Engineer: How does a nanobody grip a site where positively charged side chains sit among small hydrophobic patches? The target is an HTH arsR-type domain-containing protein from Microbacterium sp. TPD7012.

Target sequence: MTTTRDQGPESSQLAVYFEPRVSSPTMSKHAVSQPNEDRGREGKLQLELSEIVQTLGIPLLRLRILMAVRNAPYSTGTELMRHVECCRSALHNHLRILEAGGFVVHDVRHVDWSDKPVRVYAAISERCEDAAWALFDAVAGE

Starting nanobody: EVQLVESGGGLVQAGGSLRLSCVASGINIELNLLAWYRQPPGNERDWVATILDDRTFYADSVKGRFTVSRDNAKNTLYLQMNSLEPEDTATYYCWDDDNDIWGQGTLVTVSS

A model of the two together, with the target as the first chain:
Amino acid sequence: MTTTRDQGPESSQLAVYFEPRVSSPTMSKHAVSQPNEDRGREGKLQLELSEIVQTLGIPLLRLRILMAVRNAPYSTGTELMRHVECCRSALHNHLRILEAGGFVVHDVRHVDWSDKPVRVYAAISERCEDAAWALFDAVAGE
Amino acid sequence: EVQLVESGGGLVQAGGSLRLSCVASGINIELNLLAWYRQPPGNERDWVATILDDRTFYADSVKGRFTVSRDNAKNTLYLQMNSLEPEDTATYYCWDDDNDIWGQGTLVTVSS
């Protein structure tokens, strides 16, 4: 597997990773800005991924939640629920497992668009990369 | 069955104190984001206080007078309300963000 690197910051940027959204929730614009061809390609990739993770015994919903957090840092639980289409209790059960594994962290911040504090989530890029390389080594590496 | 049950509401004179309890059953609240809300008569439901782990957050109107706390052994959320004012009159609700469930509410009336 040859990886395509994101333009994100280095793993030492953990504290910066927790910065909350300033004005309003920002949603991914992929579906709005991408034609039907891109949606078809994304759907095919997710189907192949689901077959792989089922064979390896990886919970697909947990992986989809991790991907959603990585793709939209500082998302709230409500935003994540809408993206992965799961109930709130299932979302939080998987988030706790991801947090225990060091893949995800949460914070509670005051934001301009809410009268109350909101809980937001971010992925730990270094941990995700380390896990990906460990799996690569186990399956296809030395 | 999963439920939250509030208790401890009642009639109290201005300047008095009350402690509200919210007992959870069917779920463990230890790791959950929990909150108190209140709905004054004829008004919308307003956020009062939030607790997650060892961090607490308060609406400006209650800061310094109210304290939210949790007893994990009793699976219970508390709201200690001191220096009560007539404007604190409302039905108080507890809420579990992780499961999106509400209690039935407990009425607090503060007389002047």

Analyst: It has to accommodate both chemistries. Every structure and binding change here is computed, not measured, and numbering runs sequentially along each chain.

The binder's CDR3 forms salt bridges from Asp97 to target Arg88 and Arg119, and from Asp98 to Arg96 and Arg119. In CDR1, Leu31 and Asn32 meet target Arg96. CDR2 lies along the target's strands and loop, while framework Tyr37 and Trp47 reach target Lys116.

Engineer: Suppose L33H/D97G goes into the binder. What happens?

Analyst: Binding would probably weaken sharply. Binder Leu33 rests against target Arg119, and Asp97 pairs with Arg88 and Arg119, but this candidate has no reliable placement. Glycine removes a charge and histidine replaces a greasy side chain, so either could be responsible.

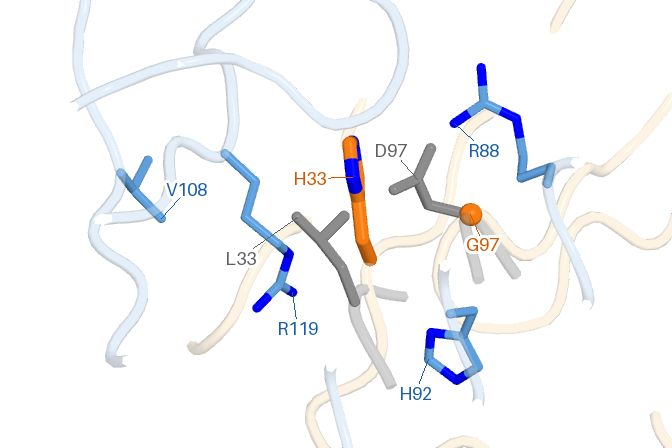
L33H/D97G near target Arg88, His92, Val108 and Arg119, with old side chains gray, new ones orange and target residues blue. The close-ups each come from a single predicted structure, whose polar contacts are dashed; the description keeps to bonds found in a majority of the models.

Engineer: If we swap in D53Y, does the binder hold on differently?

Analyst: Yes, it is predicted to lose much of its hold. Binder Asp53 in CDR2 only grazes target His106, yet tyrosine leaves the docking uncertain. So light a contact doesn't readily explain the loss.

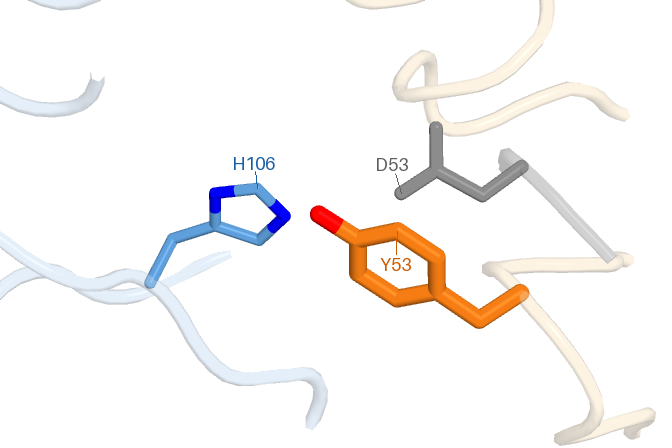
D53Y beside target His106.

Engineer: Does N32H/L52F retain less affinity than the best design so far?

Analyst: Yes, it is predicted to retain less. Binder Phe52 settles against target His106 and Val108, which leucine only brushes, and Leu33 and Phe57 gain contacts. But His32 loses asparagine's hydrogen bond to target Arg96 and finds no stable partner. Binder Leu31 also leaves Arg96, and CDR3 loosens at Arg88 and His92. The added packing apparently cannot cover those losses.

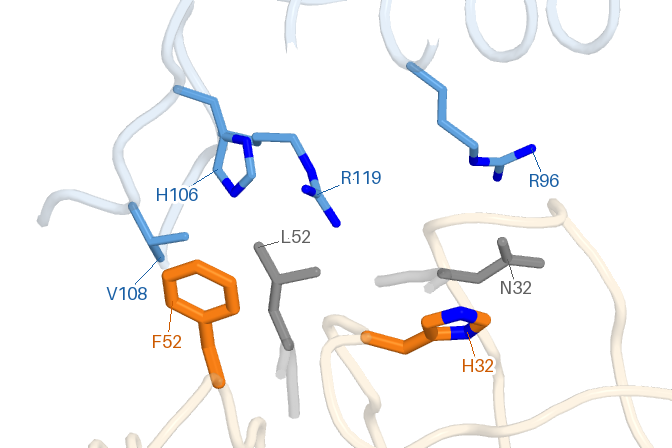
N32H/L52F with target Arg96, His106, Val108 and Arg119.

Engineer: How does L33P/D100E compare with the best design so far?

Analyst: It falls far short in the prediction. Binder Leu33 and Asp100 originally touch target Arg119 and Arg88, respectively, and no trustworthy arrangement replaces that one. Proline may distort CDR1, though the longer acid in CDR3 could also matter.

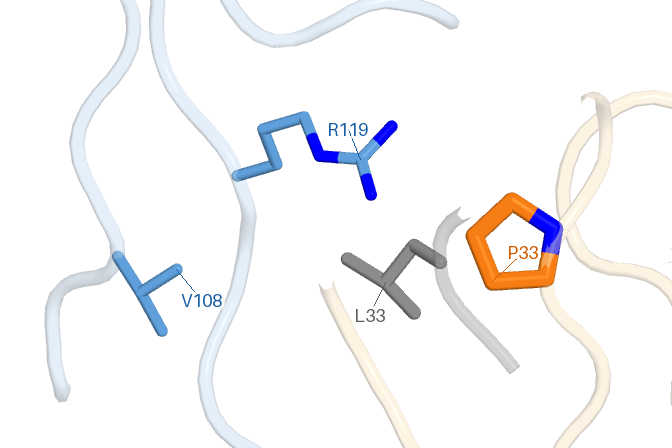
L33P near target Val108 and Arg119.

Engineer: Is the nanobody a worse binder after R55E/F57Y?

Analyst: Yes, it is expected to bind much worse, with its position unresolved. In CDR2, Arg55 forms a salt bridge with target Asp107, and Phe57 covers Val108 and Pro117. Glutamate would turn that attraction into repulsion, a plausible cause, although this candidate cannot separate the mutations.

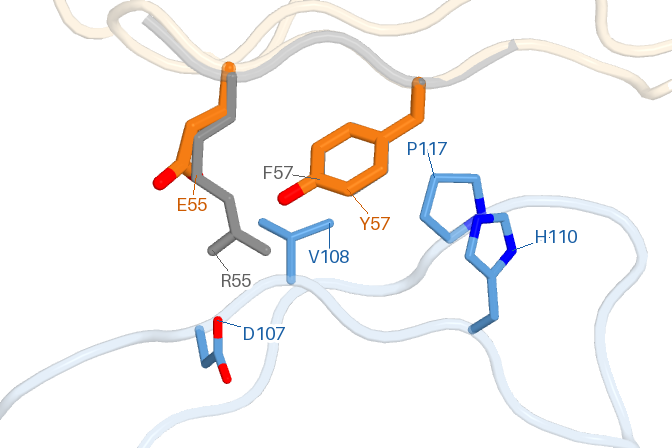
R55E/F57Y overlaid on the earlier pose, with target Asp107, Val108, His110 and Pro117.

Engineer: What would D100Y do to binding?

Analyst: It would likely weaken it greatly. Binder Asp100 leans on target Arg88, and tyrosine yields no dependable complex. A bulky neutral ring may suit that positive neighborhood poorly, but the contacts don't establish why.

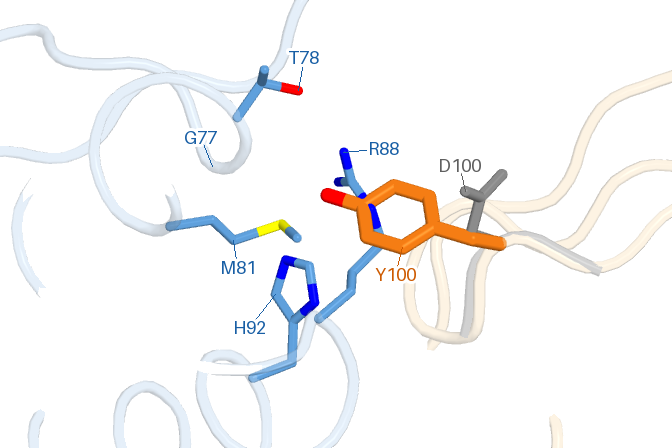
D100Y overlaid on the earlier pose, near target Thr78, Met81, Arg88 and His92.

Engineer: Does D97Q change the binder's hold?

Analyst: Yes, the modelled hold drops steeply, and the docking becomes unclear. Glutamine can hydrogen-bond, but cannot reproduce binder Asp97's salt bridges to target Arg88 and Arg119. As a lone mutation, it suggests that charge matters here.

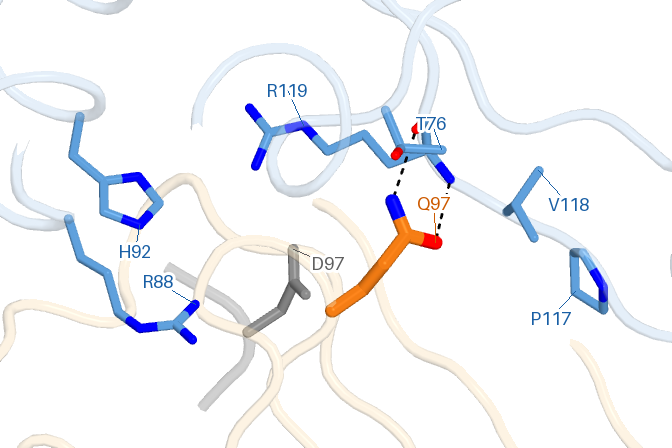
D97Q near target Arg88, His92 and Arg119.

Engineer: Does L52I/D100T leave less affinity?

Analyst: Yes, far less is predicted, with no settled binding mode. Binder Leu52 skims target His106, Val108 and Arg119, while Asp100 meets Arg88. Both replacements branch close to the backbone and one removes a charge, but the cause is unresolved.

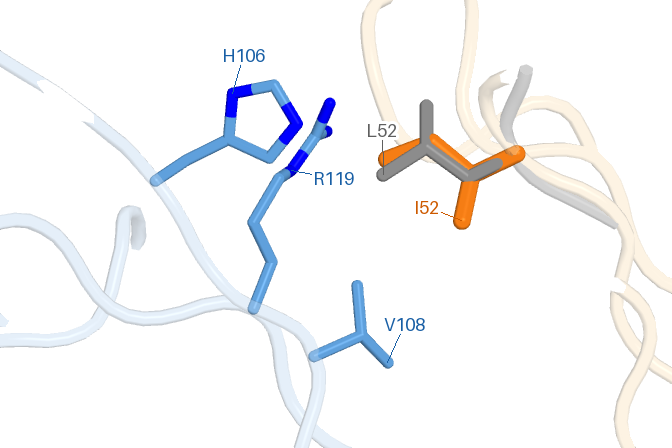
L52I overlaid on the earlier pose, with target His106, Val108 and Arg119.

Engineer: Where does T50I/D98E stand against the best design so far?

Analyst: Far below it in predicted affinity, and without a credible placement. Binder Thr50 sits against target Pro117, and Asp98 engages His92, Arg96 and Arg119. Glutamate keeps the charge, so its extra length, isoleucine's bulk or both may be the trouble.

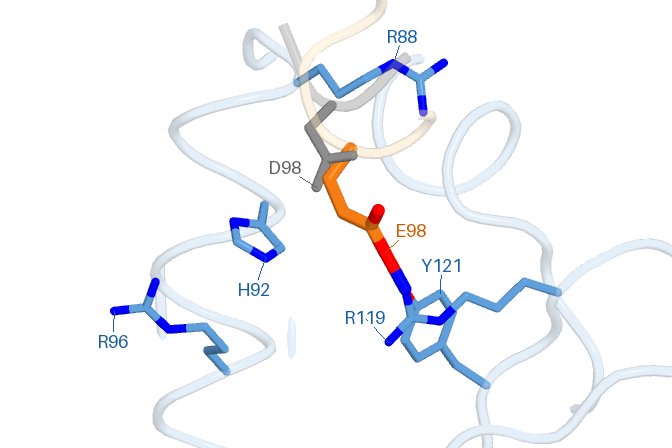
D98E among target His92, Arg96 and Arg119.

Engineer: Is binding worse with F57Y alone?

Analyst: No, it is predicted to be better, making this the best design so far. Binder Tyr57 keeps the ring against target Val108 and Pro117 and also reaches His110, while Leu52 closes on Arg119. That extra coverage may outweigh binder Asp60 approaching the like-charged target Asp115. The result also points to R55E as the liability in the earlier pair.

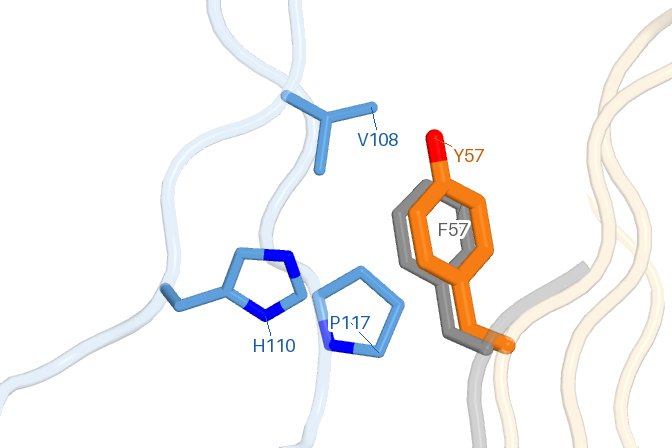
F57Y with target Val108, His110 and Pro117.

Engineer: Carrying Tyr57 forward, suppose we introduce Y57W/D98S. What follows?

Analyst: Probably a large loss of binding, as the complex becomes ill-defined. Serine cannot maintain binder Asp98's salt bridges to target Arg96 and Arg119. Tryptophan might also fit poorly where tyrosine meets Val108, His110 and Pro117.

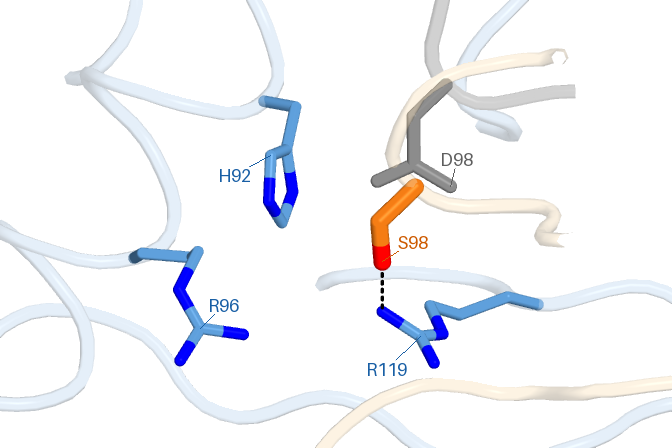
D98S near target His92, Arg96 and Arg119.

Engineer: With D53Q swapped in, is the grip any different?

Analyst: Yes, the computed grip is much weaker, and the placement is doubtful. In the best design so far, binder Asp53 hydrogen-bonds to target His106. Since tyrosine also fares badly here, a short acidic side chain may be preferred.

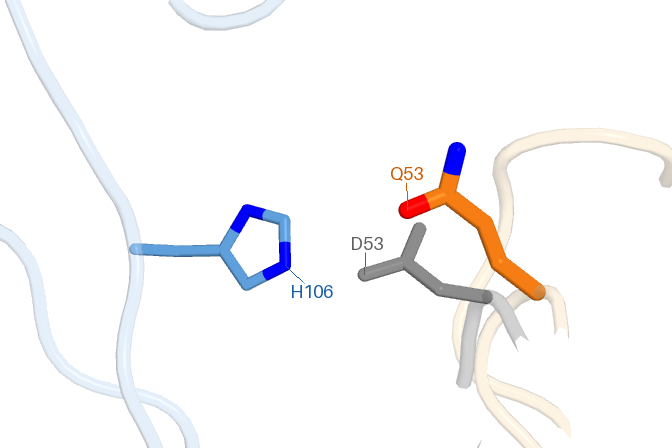
D53Q overlaid on the earlier pose, beside target His106.

Engineer: Does D97Y retain less affinity?

Analyst: Yes, much less is expected, and no convincing docking emerges. Binder Asp97's salt bridges to target Arg88 and Arg119 need a charge that tyrosine lacks, as do glutamine and glycine.

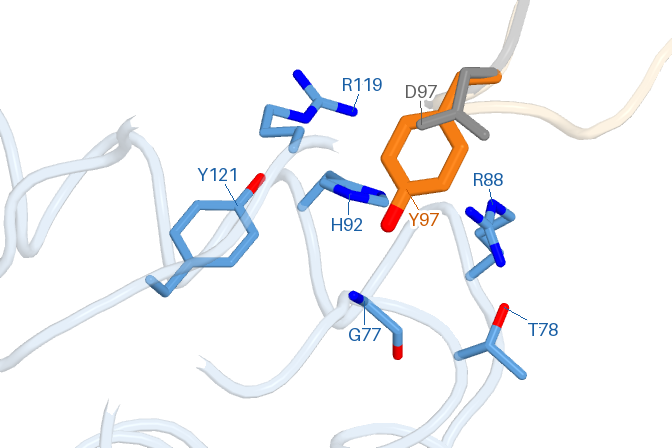
D97Y overlaid on the earlier pose, near target Arg88, His92 and Arg119.

Engineer: How does Y57L/D100Y compare?

Analyst: It trails the best design so far badly in the prediction, with no firm orientation. Leucine removes the binder's ring from target Val108, His110 and Pro117, while Asp100 by now only brushes Arg88. D100Y is damaging alone in the starting design, so this says little about leucine.

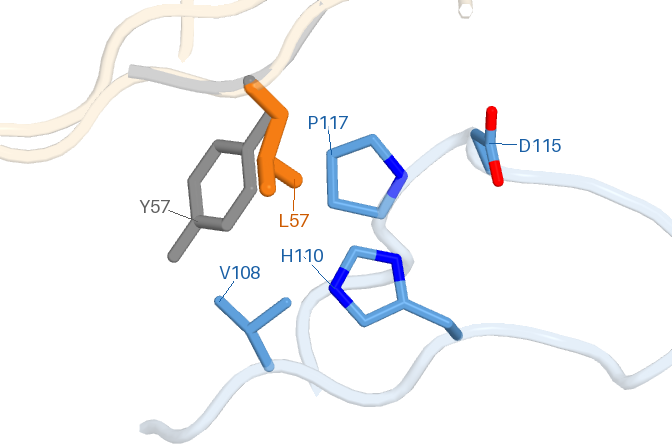
Y57L overlaid on the earlier pose, with target Val108, His110 and Pro117.

Engineer: Does T50M/Y57V make a worse binder?

Analyst: Yes, a far worse one is predicted, and its position is uncertain. Binder Thr50 and Tyr57 both touch target Pro117. Methionine could crowd that spot, and valine could leave it poorly covered.

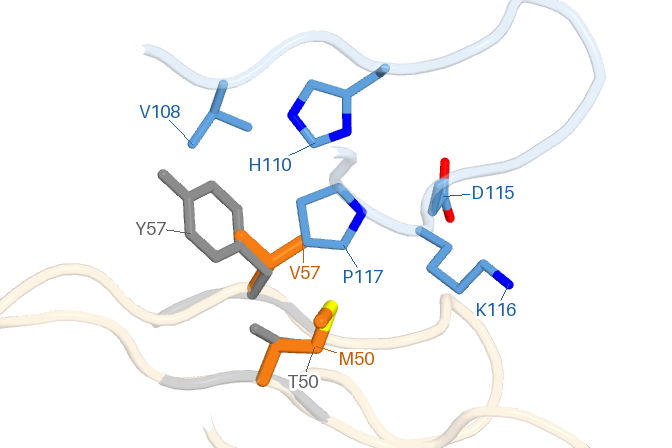
T50M/Y57V overlaid on the earlier pose, near target Val108, His110, Lys116 and Pro117.

Engineer: Suppose we introduce L33Y/D97E. How does binding respond?

Analyst: It would likely improve, and this becomes the best design so far. Binder Tyr33 keeps leucine's contact with target Arg119, lies against Lys116, and hydrogen-bonds to Lys116 and the Pro117 backbone. Glu97 keeps the Arg119 salt bridge and trades Arg88 for Lys116, which binder Trp95 now touches too.

Binder Thr50 leaves target Pro117 and Tyr57 leaves His110, while the unfavorable approach of Asp60 to target Asp115 disappears. Engaging the target's loop more fully may explain the gain, though neither mutation can take sole credit.

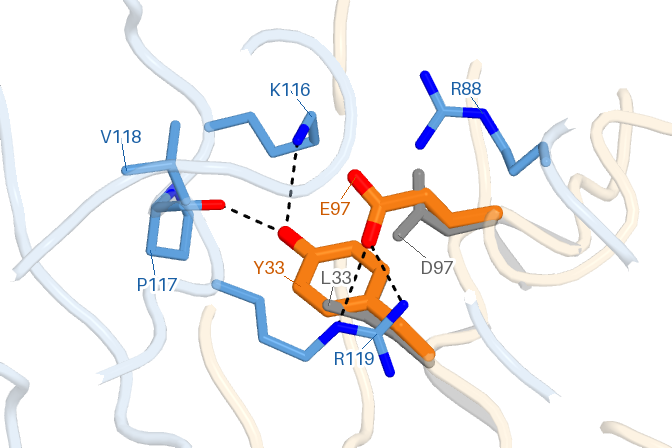
L33Y/D97E with the old binder overlaid on the new pose, near target Arg88, Lys116, Pro117 and Arg119.

Engineer: Building on that, does D53P/Y57S alter the hold?

Analyst: Yes, it is predicted to slip badly, leaving no clear binding mode. Proline cannot supply binder Asp53's hydrogen bond to target His106, and serine offers little of Tyr57's surface to Val108 and Pro117. Either loss could contribute.

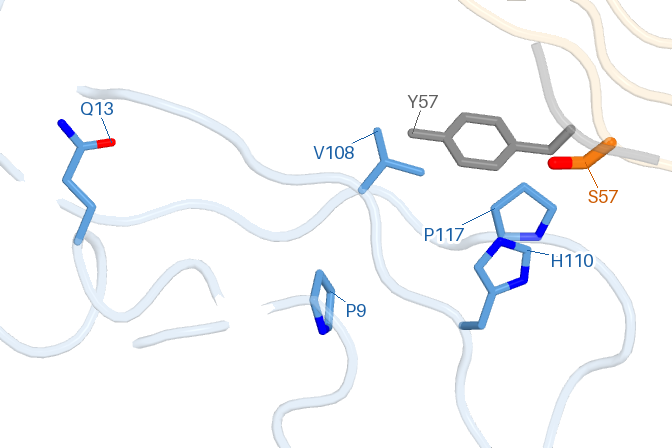
Y57S near target Val108, His110 and Pro117.

Engineer: Does N32D/T50A retain less affinity than the best design so far?

Analyst: No, it is predicted to hold more, so both mutations stay. Binder Asp32 turns asparagine's hydrogen bond with target Arg96 into a salt bridge. Ala50 nestles against target Lys116, which threonine only grazes, although binder Tyr33 loses its hydrogen bond to that lysine. Charge pairing and a closer fit may both help.

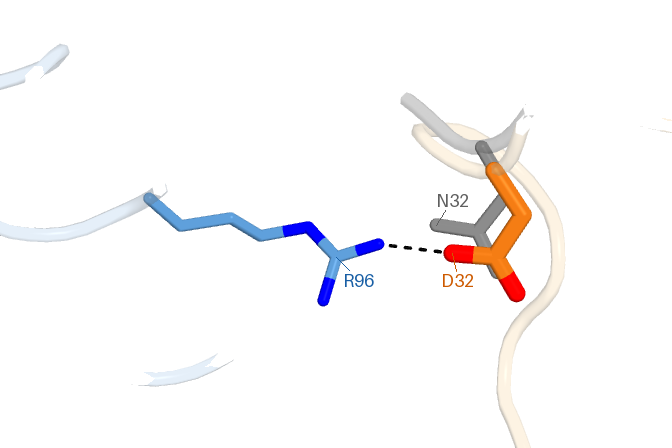
N32D beside target Arg96.

Engineer: Which design comes out best overall?

Analyst: That one, carrying N32D/L33Y/T50A/F57Y/D97E. Its predicted binding is far better than the starting design's, and its interface is modelled with confidence.

Final sequence: EVQLVESGGGLVQAGGSLRLSCVASGINIELDYLAWYRQPPGNERDWVAAILDDRTYYADSVKGRFTVSRDNAKNTLYLQMNSLEPEDTATYYCWDEDNDIWGQGTLVTVSS

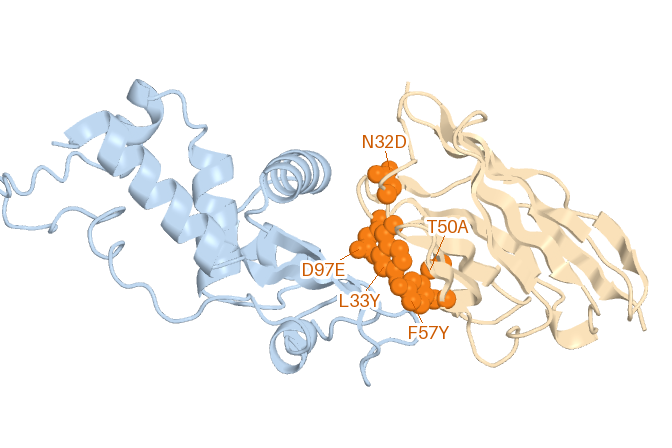
The final complex, with the target pale blue, the binder pale orange and side chains that differ from the start as orange spheres.

Engineer: So what does this target want from a binder?

Analyst: The predictions favor acids facing its basic residues: binder Asp32 at target Arg96, Glu97 at Lys116 and Arg119, and Asp98 at Arg96 and Arg119. They also favor aromatic cover, with binder Tyr33, Trp47 and Trp95 around target Lys116, and Tyr57 over Val108 and Pro117. Binder Asp53 supplies a hydrogen bond to target His106, Leu31 and Leu52 lie against the arginines, and a small residue seems to suit position 50.

On the binder, they argue against neutralizing position 97, replacing Asp53, putting tyrosine at 100 and probably reversing the charge at 55. Changing Asp98, enlarging residue 50 or removing the ring at 57 also looks risky, though that evidence comes only from paired mutations.